The target is the enamine deaminase RidA from Burkholderiales.

Target sequence: MADALPHPKFSSTRRAGPLVFVSGQMAFGTDLRIVGNDVVEQTRTCLEHIERHLSAVGLTRADIVKTTVWLTRVDDFRAFDQAYGGFFEGMTLPSRSTVRADLMLPGALVEIEAIAQIKETQR

Starting minibinder sequence: GESMMTEEQFERSLKKAYEFHVKDVKRIIEAYKKNPKSTEDELKELLSLALEIYIGEVKKILEVFLER

Predicted complex (target, then binder):
Amino acid sequence: MADALPHPKFSSTRRAGPLVFVSGQMAFGTDLRIVGNDVVEQTRTCLEHIERHLSAVGLTRADIVKTTVWLTRVDDFRAFDQAYGGFFEGMTLPSRSTVRADLMLPGALVEIEAIAQIKETQR
Amino acid sequence: GESMMTEEQFERSLKKAYEFHVKDVKRIIEAYKKNPKSTEDELKELLSLALEIYIGEVKKILEVFLER
């Protein structure tokens, strides 16, 4: 939703020292509408958007150290959690906050923001 | 060395941007095939938008790699 505004009043990514902050992502498809009507598809889409933003600054999903997740429906937690876990399969999991909240765009079931860390070649 | 994208990271990021673009185009075409109300003008508009997104991603990758 925020990325669909003509002149959004925020950055999609913002670097601060070793950290890169990715703004909250909702599941916009290429037509700028929320994809599907189930939380699994929307979760994967949110995480894909985060991955795309990180890739544009040279990072991967493995560099994510923290996520915050807003879900509109408590009953969606298990389906969300399975899709989320699949995205990080084989990796050290980020820390996470997951909360129930209404979202700013009708049809959005999930919103995810992320913080990633730029890896150093040495300790 | 504040914000360095290595050549390896640059190539990886470009490849990922292209892969995402291919995925976007496939999604647009499949949605067009499934919806009998879709028009060719709508298809062209969505493909143009997908291309704009891809170009924007490539520009950002170049900006980061070249240190602006």
């Amino acid at each position: 939703m925020a990325d669909a505004l003509p002149h959004p009043k925020f950055s999609s990514t913002r670097r601060a020292g070793p950290l890169v902050f990715v703004s909250g992502q909702m599941a916009f498809g290429t037509d700028l509408r929320i994809v599907g009507n189930d939380v699994v598809e929307q979760t994967r889409t949110c995480l894909e958007h985060i991955e795309r933003h990180l890739s544009a600054v040279g990072l991967t999903r493995a560099d994510i150290v923290k996520t915050t997740v807003w879900l509109t429906r408590v009953d969606d937690f298990r389906a969300f959690d399975q899709a989320y876990g699949g995205f990080f399969e084989g990796m050290t999991l980020p820390s996470r906050s997951t909360v129930r909240a209404d979202l700013m765009l009708p049809g959005a079931l999930v919103e995810i923001e992320a913080i990633a860390q730029i890896k150093e070649t040495q300790r | 060395g504040e914000s360095m994208m290595t050549e390896e990271q640059f190539e990886r990021s470009l490849k990922k941007a292209y892969e995402f673009h291919v995925k976007d185009v496939k999604r647009i075409i499949e949605a067009y095939k499934k919806n009998p109300k879709s028009t060719e003008d709508e298809l062209k508009e969505l493909l143009s938008l997908a291309l704009e997104i891809y170009i924007g991603e490539v520009k950002k990758i170049l900006e980061v790699f070249l240190e602006r």

All structures and binding effects described here are inferred by computation, and none has been measured.

The effect of I28F/L46A/E57D on predicted binding is strongly detrimental, and the starting design remains the parent sequence. In the binder's first helix, Phe28 rests against target Thr30 as the isoleucine does, and in its second helix, Asp57 preserves the salt bridge to target Arg52. Ala46, however, no longer reaches target Asp31. This lost packing may contribute, although a poor fit of the larger ring at position 28 cannot be excluded.

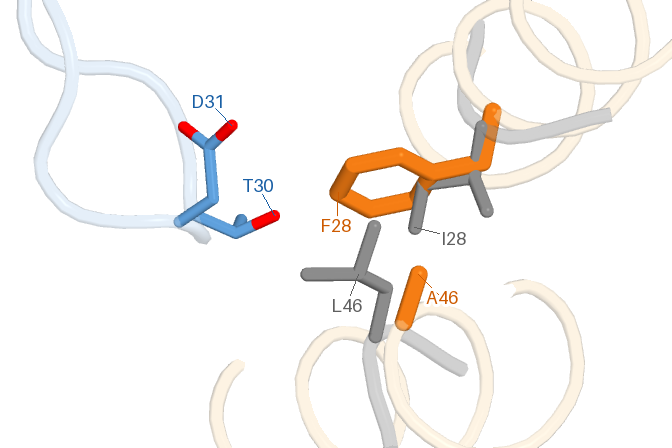
I28F and L46A near target Thr30 and Asp31, with old side chains in gray, new ones in orange and target residues in blue. Each close-up shows one of several predicted models, with close polar atoms joined by dashes; the text goes by what most predictions agree on, which may be fewer bonds.

The predicted affinity of the R12W/L46K/I61T mutant roughly equals that of the parent sequence, which is retained. Binder Arg12, in the first helix, hydrogen bonds to the backbone of target Gly58 and touches target Thr60, whereas tryptophan spreads across target Ser55, Gly58, Leu59 and Thr60. Binder Thr61 exchanges packing on target Ala56 for a hydrogen bond to its backbone. Lys46 gives up the leucine's contact with target Asp31 and only grazes target Thr30, so gains and losses may cancel.

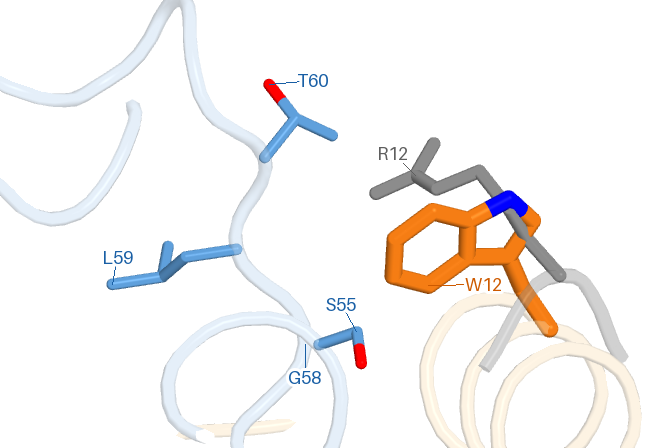
R12W beside target Ser55, Gly58, Leu59 and Thr60.

When E45R/L49G/I61T is compared with the parent sequence, the computed outcome is positive for binding, and this mutant becomes the new parent. All three replacements lie in the second helix. The hydroxyl-bearing Thr61 again hydrogen bonds to the backbone of target Ala56, while position 45 has no stable partner before or after. Gly49 abandons the leucine's contact with target Leu32, but binder Ala50 and Ile53 now pack against target Thr30, to which the backbone of binder Leu46 forms a hydrogen bond. Removing a bulky side chain plausibly lets the helix settle closer to this target loop, even as binder Arg12 loses its hold near target Gly58.

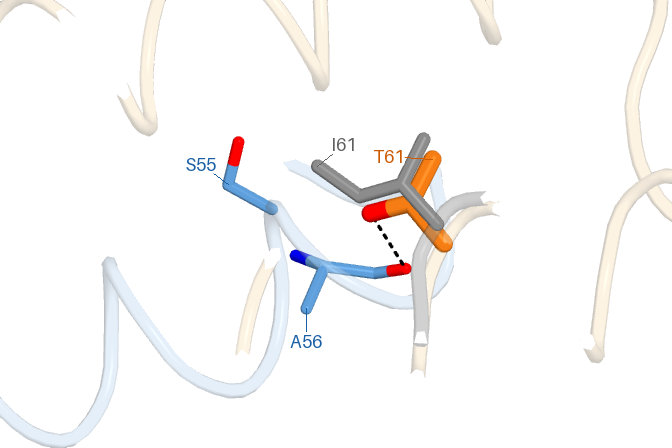
I61T beside target Ser55 and Ala56.

The H21Y/V22Q/E42S mutant is expected to keep about the affinity of the parent sequence, and it is not carried forward. Binder position 21 only brushes target Arg52 as either histidine or tyrosine, and positions 22 and 42 have no lasting contact with the target. Binder Phe20 loses its packing against target Glu48 without evident cost. The tolerance is consistent with replacements at or beyond the edge of the interface.

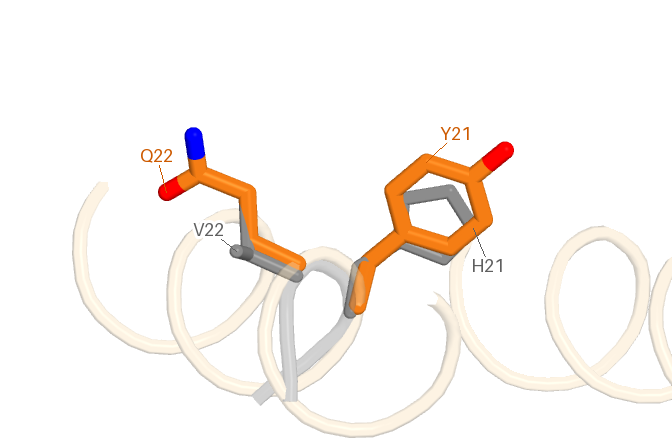
H21Y and V22Q, with no target residue close enough to be drawn.

With M5F/Q9E/I53M in place, the binder is predicted to bind more loosely, so the parent sequence stands. In the binder's N-terminal loop, Phe5 keeps the methionine's contact with target Val57 and adds target Gly58. Glu9 loses the glutamine's marginal contact with that glycine, and Met53 still lies against target Thr30. These contacts do not explain the decline, though a flexible methionine may fit less snugly than the branched isoleucine.

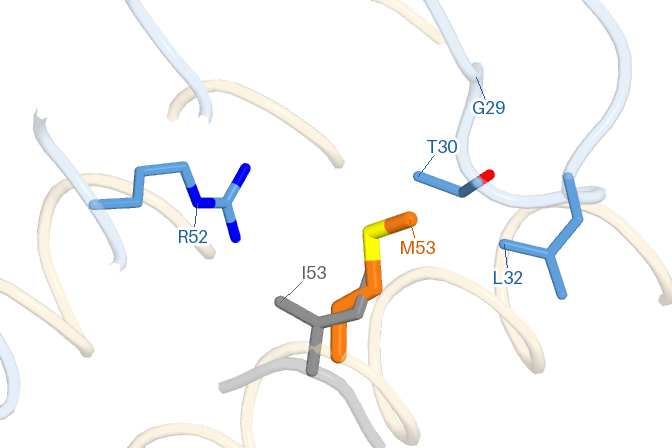
I53M among target Gly29, Thr30, Leu32 and Arg52.

The modelled effect of M5I/D24N/E57A on binding is unfavorable, and the mutant is set aside. In the parent sequence, Asp24 of the first helix and Glu57 of the second both form salt bridges with target Arg52. Asn24 keeps only its packing on target Thr30, Ala57 merely skims target Ala56, and Ile5 has a weaker hold on target Val57 than methionine. Neutralizing position 24 removes a like-charge approach to target Glu48, but this relief and some new contacts along the first helix apparently fail to compensate for leaving the arginine unpaired.

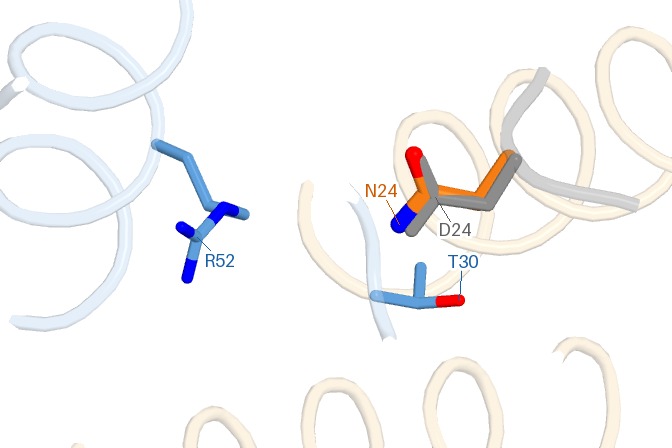
D24N beside target Thr30 and Arg52.

The predicted affinity conferred by D24N/A50I/E57A falls far below that of the parent sequence, which is kept. No reliable binding arrangement emerges, so only the original contacts can be interpreted. The binder again lacks both carboxylates that pair with target Arg52, and an isoleucine now occupies the place where the small Ala50 meets target Thr30. Crowding at this close approach could explain why the decline is steeper than in the preceding mutant.

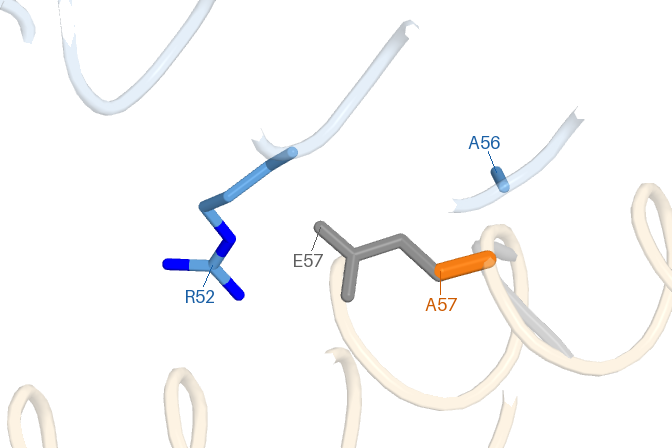
E57A near target Arg52 and Ala56, with the mutant superimposed on the pose of the parent sequence.

For M4Y/M5D/I53N, the computed comparison is strongly negative for binding, and the parent sequence is unchanged. Binder Met4 packs against target Arg15 and Ile118, and binder Met5 against target Val57, but neither Tyr4 nor Asp5 finds a steady partner. Asn53 makes only glancing contact with target Thr30 and Arg52, and binder Asp24 also leaves the threonine. Loss of nonpolar packing in two separate regions is a likely cause.

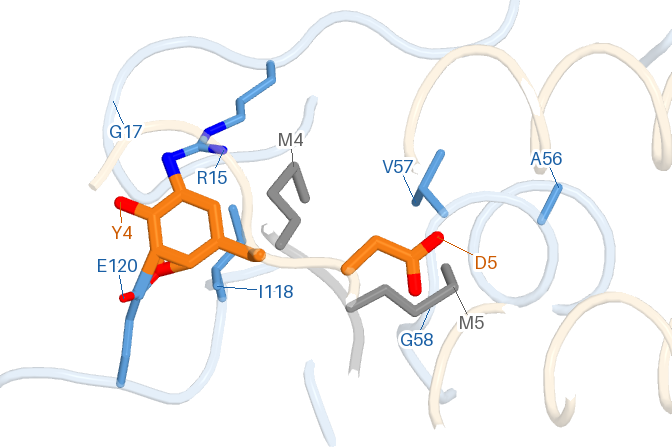
M4Y and M5D near target Arg15, Val57, Gly58 and Ile118.

The Q9E/I53H/K60I mutant is predicted to lose much of its affinity and is discarded. Binder Glu9 gains a salt bridge with target Arg123, but Ile60 touches only target Ala56, whereas the longer lysine also reaches target Val57. His53 gives up the isoleucine's packing on target Thr30, and binder Leu46 and Ala50 lose their contacts with that residue too. A peripheral ion pair seems a poor exchange for the close fit of the second helix.

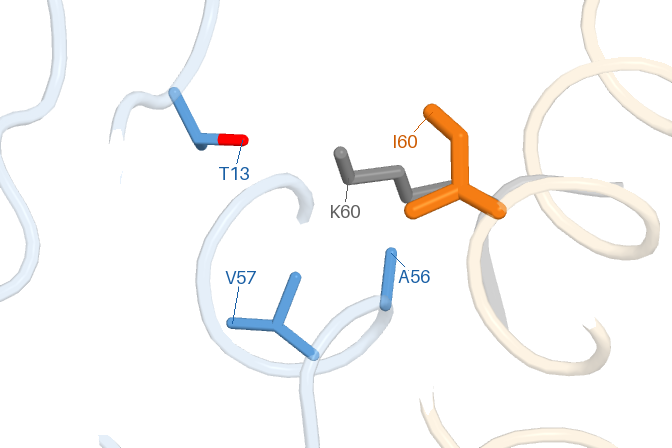
K60I beside target Thr13, Ala56 and Val57.

Once F20H/D24E/G49S is introduced, the modelled binding is much looser, with no dependable docking geometry, and the parent sequence is retained. Binder Phe20 ordinarily lies across Glu48, Glu51 and Arg52 of a target helix, whose side chains offer nonpolar stems that the smaller, more polar histidine may cover poorly. Glu24 keeps its charge but extends it, possibly toward target Glu48, and Ser49 adds a side chain next to target Thr30. Any of these could be responsible.

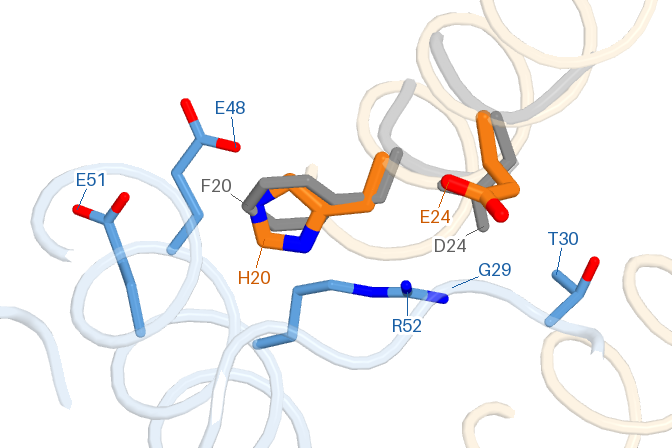
F20H and D24E near target Thr30, Glu48, Glu51 and Arg52.

The effect of S13Q/L46Y/V64M on predicted binding is severely detrimental, and none of the replacements is kept. In the parent sequence, binder Ser13 hydrogen bonds to the backbone of target Ser55, Leu46 sits against target Thr30 and Asp31, and Val64 packs on target Val57. Each replacement enlarges a side chain that already touches the target. Steric crowding is therefore a reasonable inference, but the mutant yields no trustworthy complex in which to locate it.

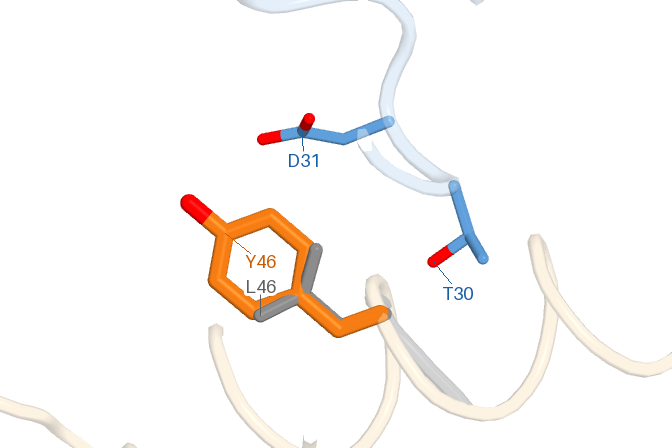
L46Y near target Thr30 and Asp31, with the mutant superimposed on the pose of the parent sequence.

The computed affinity conferred by M4Q/Q9K/R12E approximately matches that of the parent sequence, which stays in place. Binder Gln4 loses the methionine's packing on target Arg15 and Ile118. Lys9 grazes target Gly58 much as glutamine does, while Glu12 drops the arginine's faint contact with it. Since even a charge reversal is tolerated, these side chains appear to contribute little in this parent. The result also suggests that Met4 was not the main loss in M4Y/M5D/I53N.

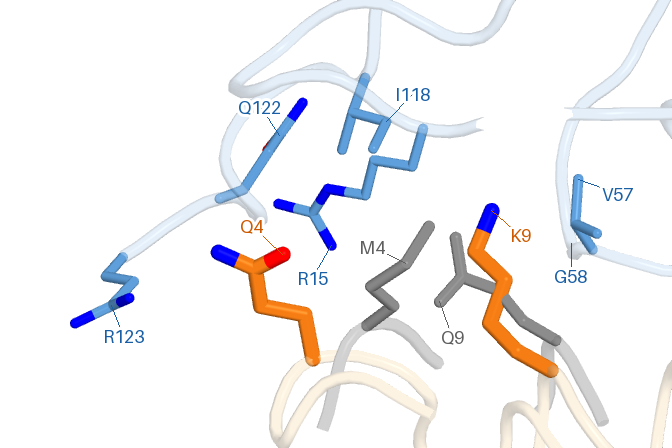
M4Q and Q9K near target Arg15, Val57, Gly58 and Ile118.

Set against the parent sequence, L46I/I53E/E57L gives a markedly negative computed outcome and is not pursued. Binder Leu57 packs on target Arg52 but cannot pair with its charge, and Glu53 takes over the salt bridge at the expense of packing on target Thr30. Ile46 still touches target Asp31 but loses the backbone hydrogen bond to the threonine. Binder Phe20 also leaves target Glu48 and Glu51, while binder Arg27 comes near the like-charged target Arg52. The position of the acid thus seems to matter, and not merely its presence.

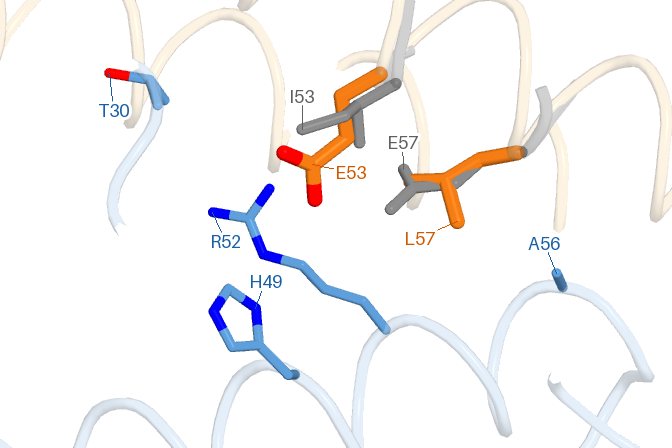
I53E and E57L near target Thr30, His49, Arg52 and Ala56.

The M5A/Q9R/R12M mutant is expected to lose affinity, leaving the parent sequence as it is. Binder Ala5 no longer reaches target Val57, and the neighboring Met4 releases target Arg15. Arg9 remains marginal at target Gly58, and Met12 has no stable contact. Because positions 9 and 12 tolerated other replacements, truncation of Met5 is the likeliest cause, though it is not tested alone.

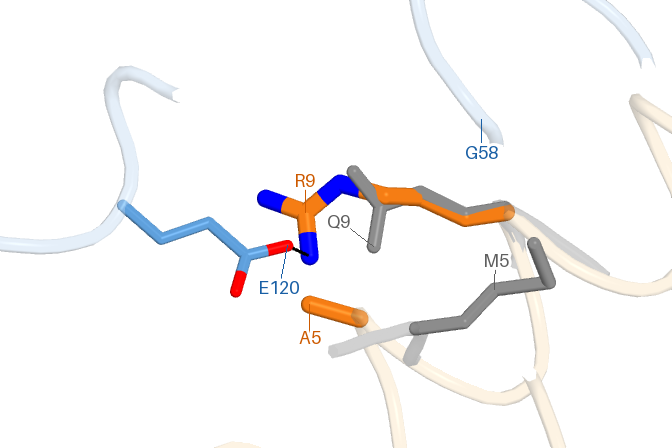
M5A and Q9R near target Gly58 and Glu120, with the parent binder superimposed on the mutant's pose.

Carrying M5Y/F20Q/K60N, the binder is predicted to bind far more weakly, and the parent sequence is kept. No well-defined complex is obtained. Gln20 removes the aromatic ring that covers target Glu48, Glu51 and Arg52, Asn60 shortens the chain lying over target Ala56 and Val57, and Tyr5 puts a rigid ring where methionine meets that valine. As with the earlier histidine, a polar residue at binder position 20 accompanies loss of the pose, suggesting that the phenylalanine is an anchor.

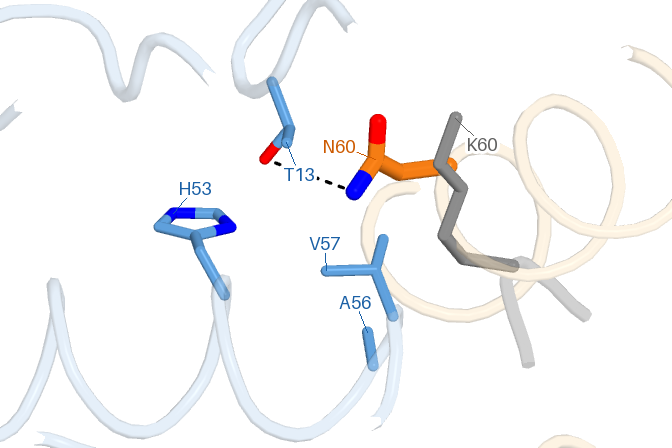
K60N beside target Thr13, His53, Ala56 and Val57.

The effect of R12W/L46K/E57D on predicted binding is favorable, and this mutant becomes the parent sequence. Where binder Arg12 scarcely reaches target Gly58, the broad indole of Trp12 covers target Ser55, Gly58, Leu59 and Thr60. Alongside it, binder Ser13 gains a hydrogen bond to the backbone of target Gly58, and binder Lys16 packs against target Ser55. Lys46 preserves the leucine's contacts with target Thr30 and Asp31, and Asp57 remains paired with target Arg52.

The tryptophan is the most visible gain, but all three replacements appeared earlier in mutants that brought no predicted benefit. Context probably matters: Lys46 now holds contacts that it lacked before E45R and L49G were present, and the outgoing Arg12 has less to lose.

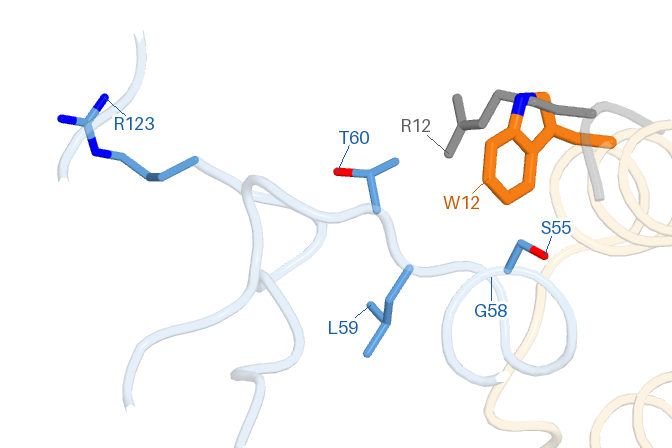
R12W beside target Ser55, Gly58, Leu59, Thr60 and Arg123.

The predicted affinity conferred by W12Q/E30D/K60T trails that of the new parent sequence, which is retained. Binder Gln12 keeps none of the tryptophan's packing, and binder Lys16 leaves target Ser55. Threonine at binder position 60 still touches target Ala56 but loses the lysine's contact with target Val57 and its hydrogen bond to target Thr13. Binder position 30 has no steady contact in either form, so the decline probably arises from the other two replacements.

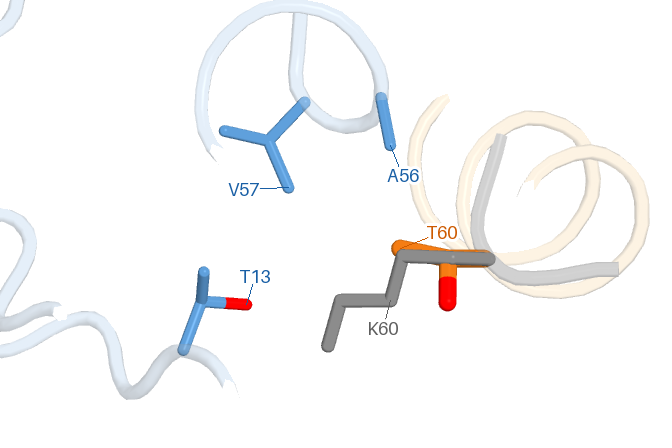
K60T beside target Thr13, Ala56 and Val57.

Relative to the parent sequence, S13E/K46Q/K60Q is computed to be strongly negative for binding and is dropped. The mutant has no credible bound arrangement. Binder Ser13 fits against target Ala56 and hydrogen bonds to the backbone of target Ser55 and Gly58, a setting likely to suit a larger, negatively charged side chain poorly. The glutamines also remove positive charges beside target Asp31 and Thr13, so the serine cannot be singled out.

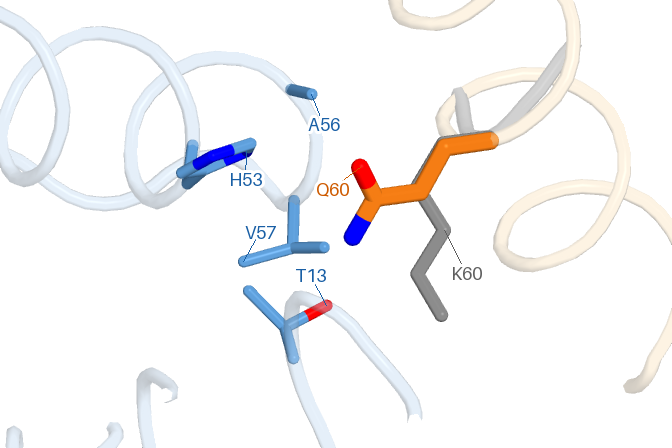
K60Q near target Thr13, His53, Ala56 and Val57, with the mutant superimposed on the pose of the parent sequence.

The Y54E/D57N/K60P mutant is predicted to lose substantial affinity, and the parent sequence stands. Binder Glu54 loses the tyrosine's slight contact with target Arg52, while Asn57 packs on that arginine without a salt bridge. Pro60 loses the hydrogen bond to target Thr13 and only skims target Ala56 and Val57. Lacking an amide hydrogen, proline may also distort the binder's second helix.

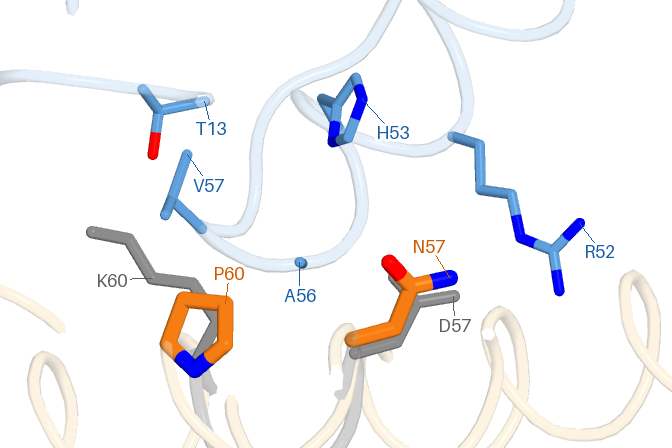
D57N and K60P near target Thr13, Arg52, Ala56 and Val57.

The best design overall combines E45R/L49G/I61T with R12W/L46K/E57D. It is predicted to bind far better than the starting design, through a confidently modelled interface in which binder Arg45 now forms a salt bridge with target Asp31, although it also lies near the like-charged target Arg33.

Final sequence: GESMMTEEQFEWSLKKAYEFHVKDVKRIIEAYKKNPKSTEDELKRKLSGALEIYIGDVKKTLEVFLER

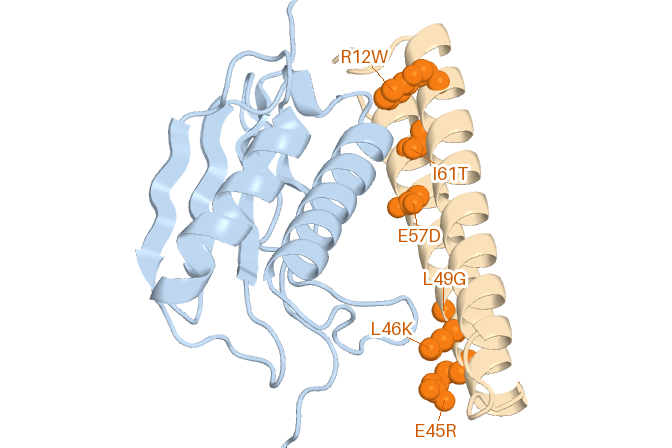
The final complex, with the target in pale blue, the binder in pale orange and side chains that differ from the start as orange spheres.

Since the replacements are always tested in groups, the preferences at individual positions remain inferences. Along the target helix, the predictions favor an aromatic Phe20 over target Glu48, Glu51 and Arg52, acids at binder positions 24 and 57 paired with target Arg52, and binder Arg27 paired with target Glu48. At the end of that helix and the following loop, they favor a broad Trp12, a small Ser13 and a Thr61, the latter two hydrogen bonding to the target backbone. Binder Met5, Lys60 and Val64 pack around target Val57, with the lysine also reaching target Thr13. At the loop bearing target Thr30 and Asp31, they favor small residues at binder positions 49 and 50, isoleucine at 53, and long basic side chains at 45 and 46.

The predictions disfavor neutralizing the partners of target Arg52, placing polar residues at binder positions 20 or 53, enlarging positions 13 or 50, and replacing Met5 or Lys60 with any of the residues tried. Binder positions 4, 9, 21, 22 and 42 appear to allow more freedom.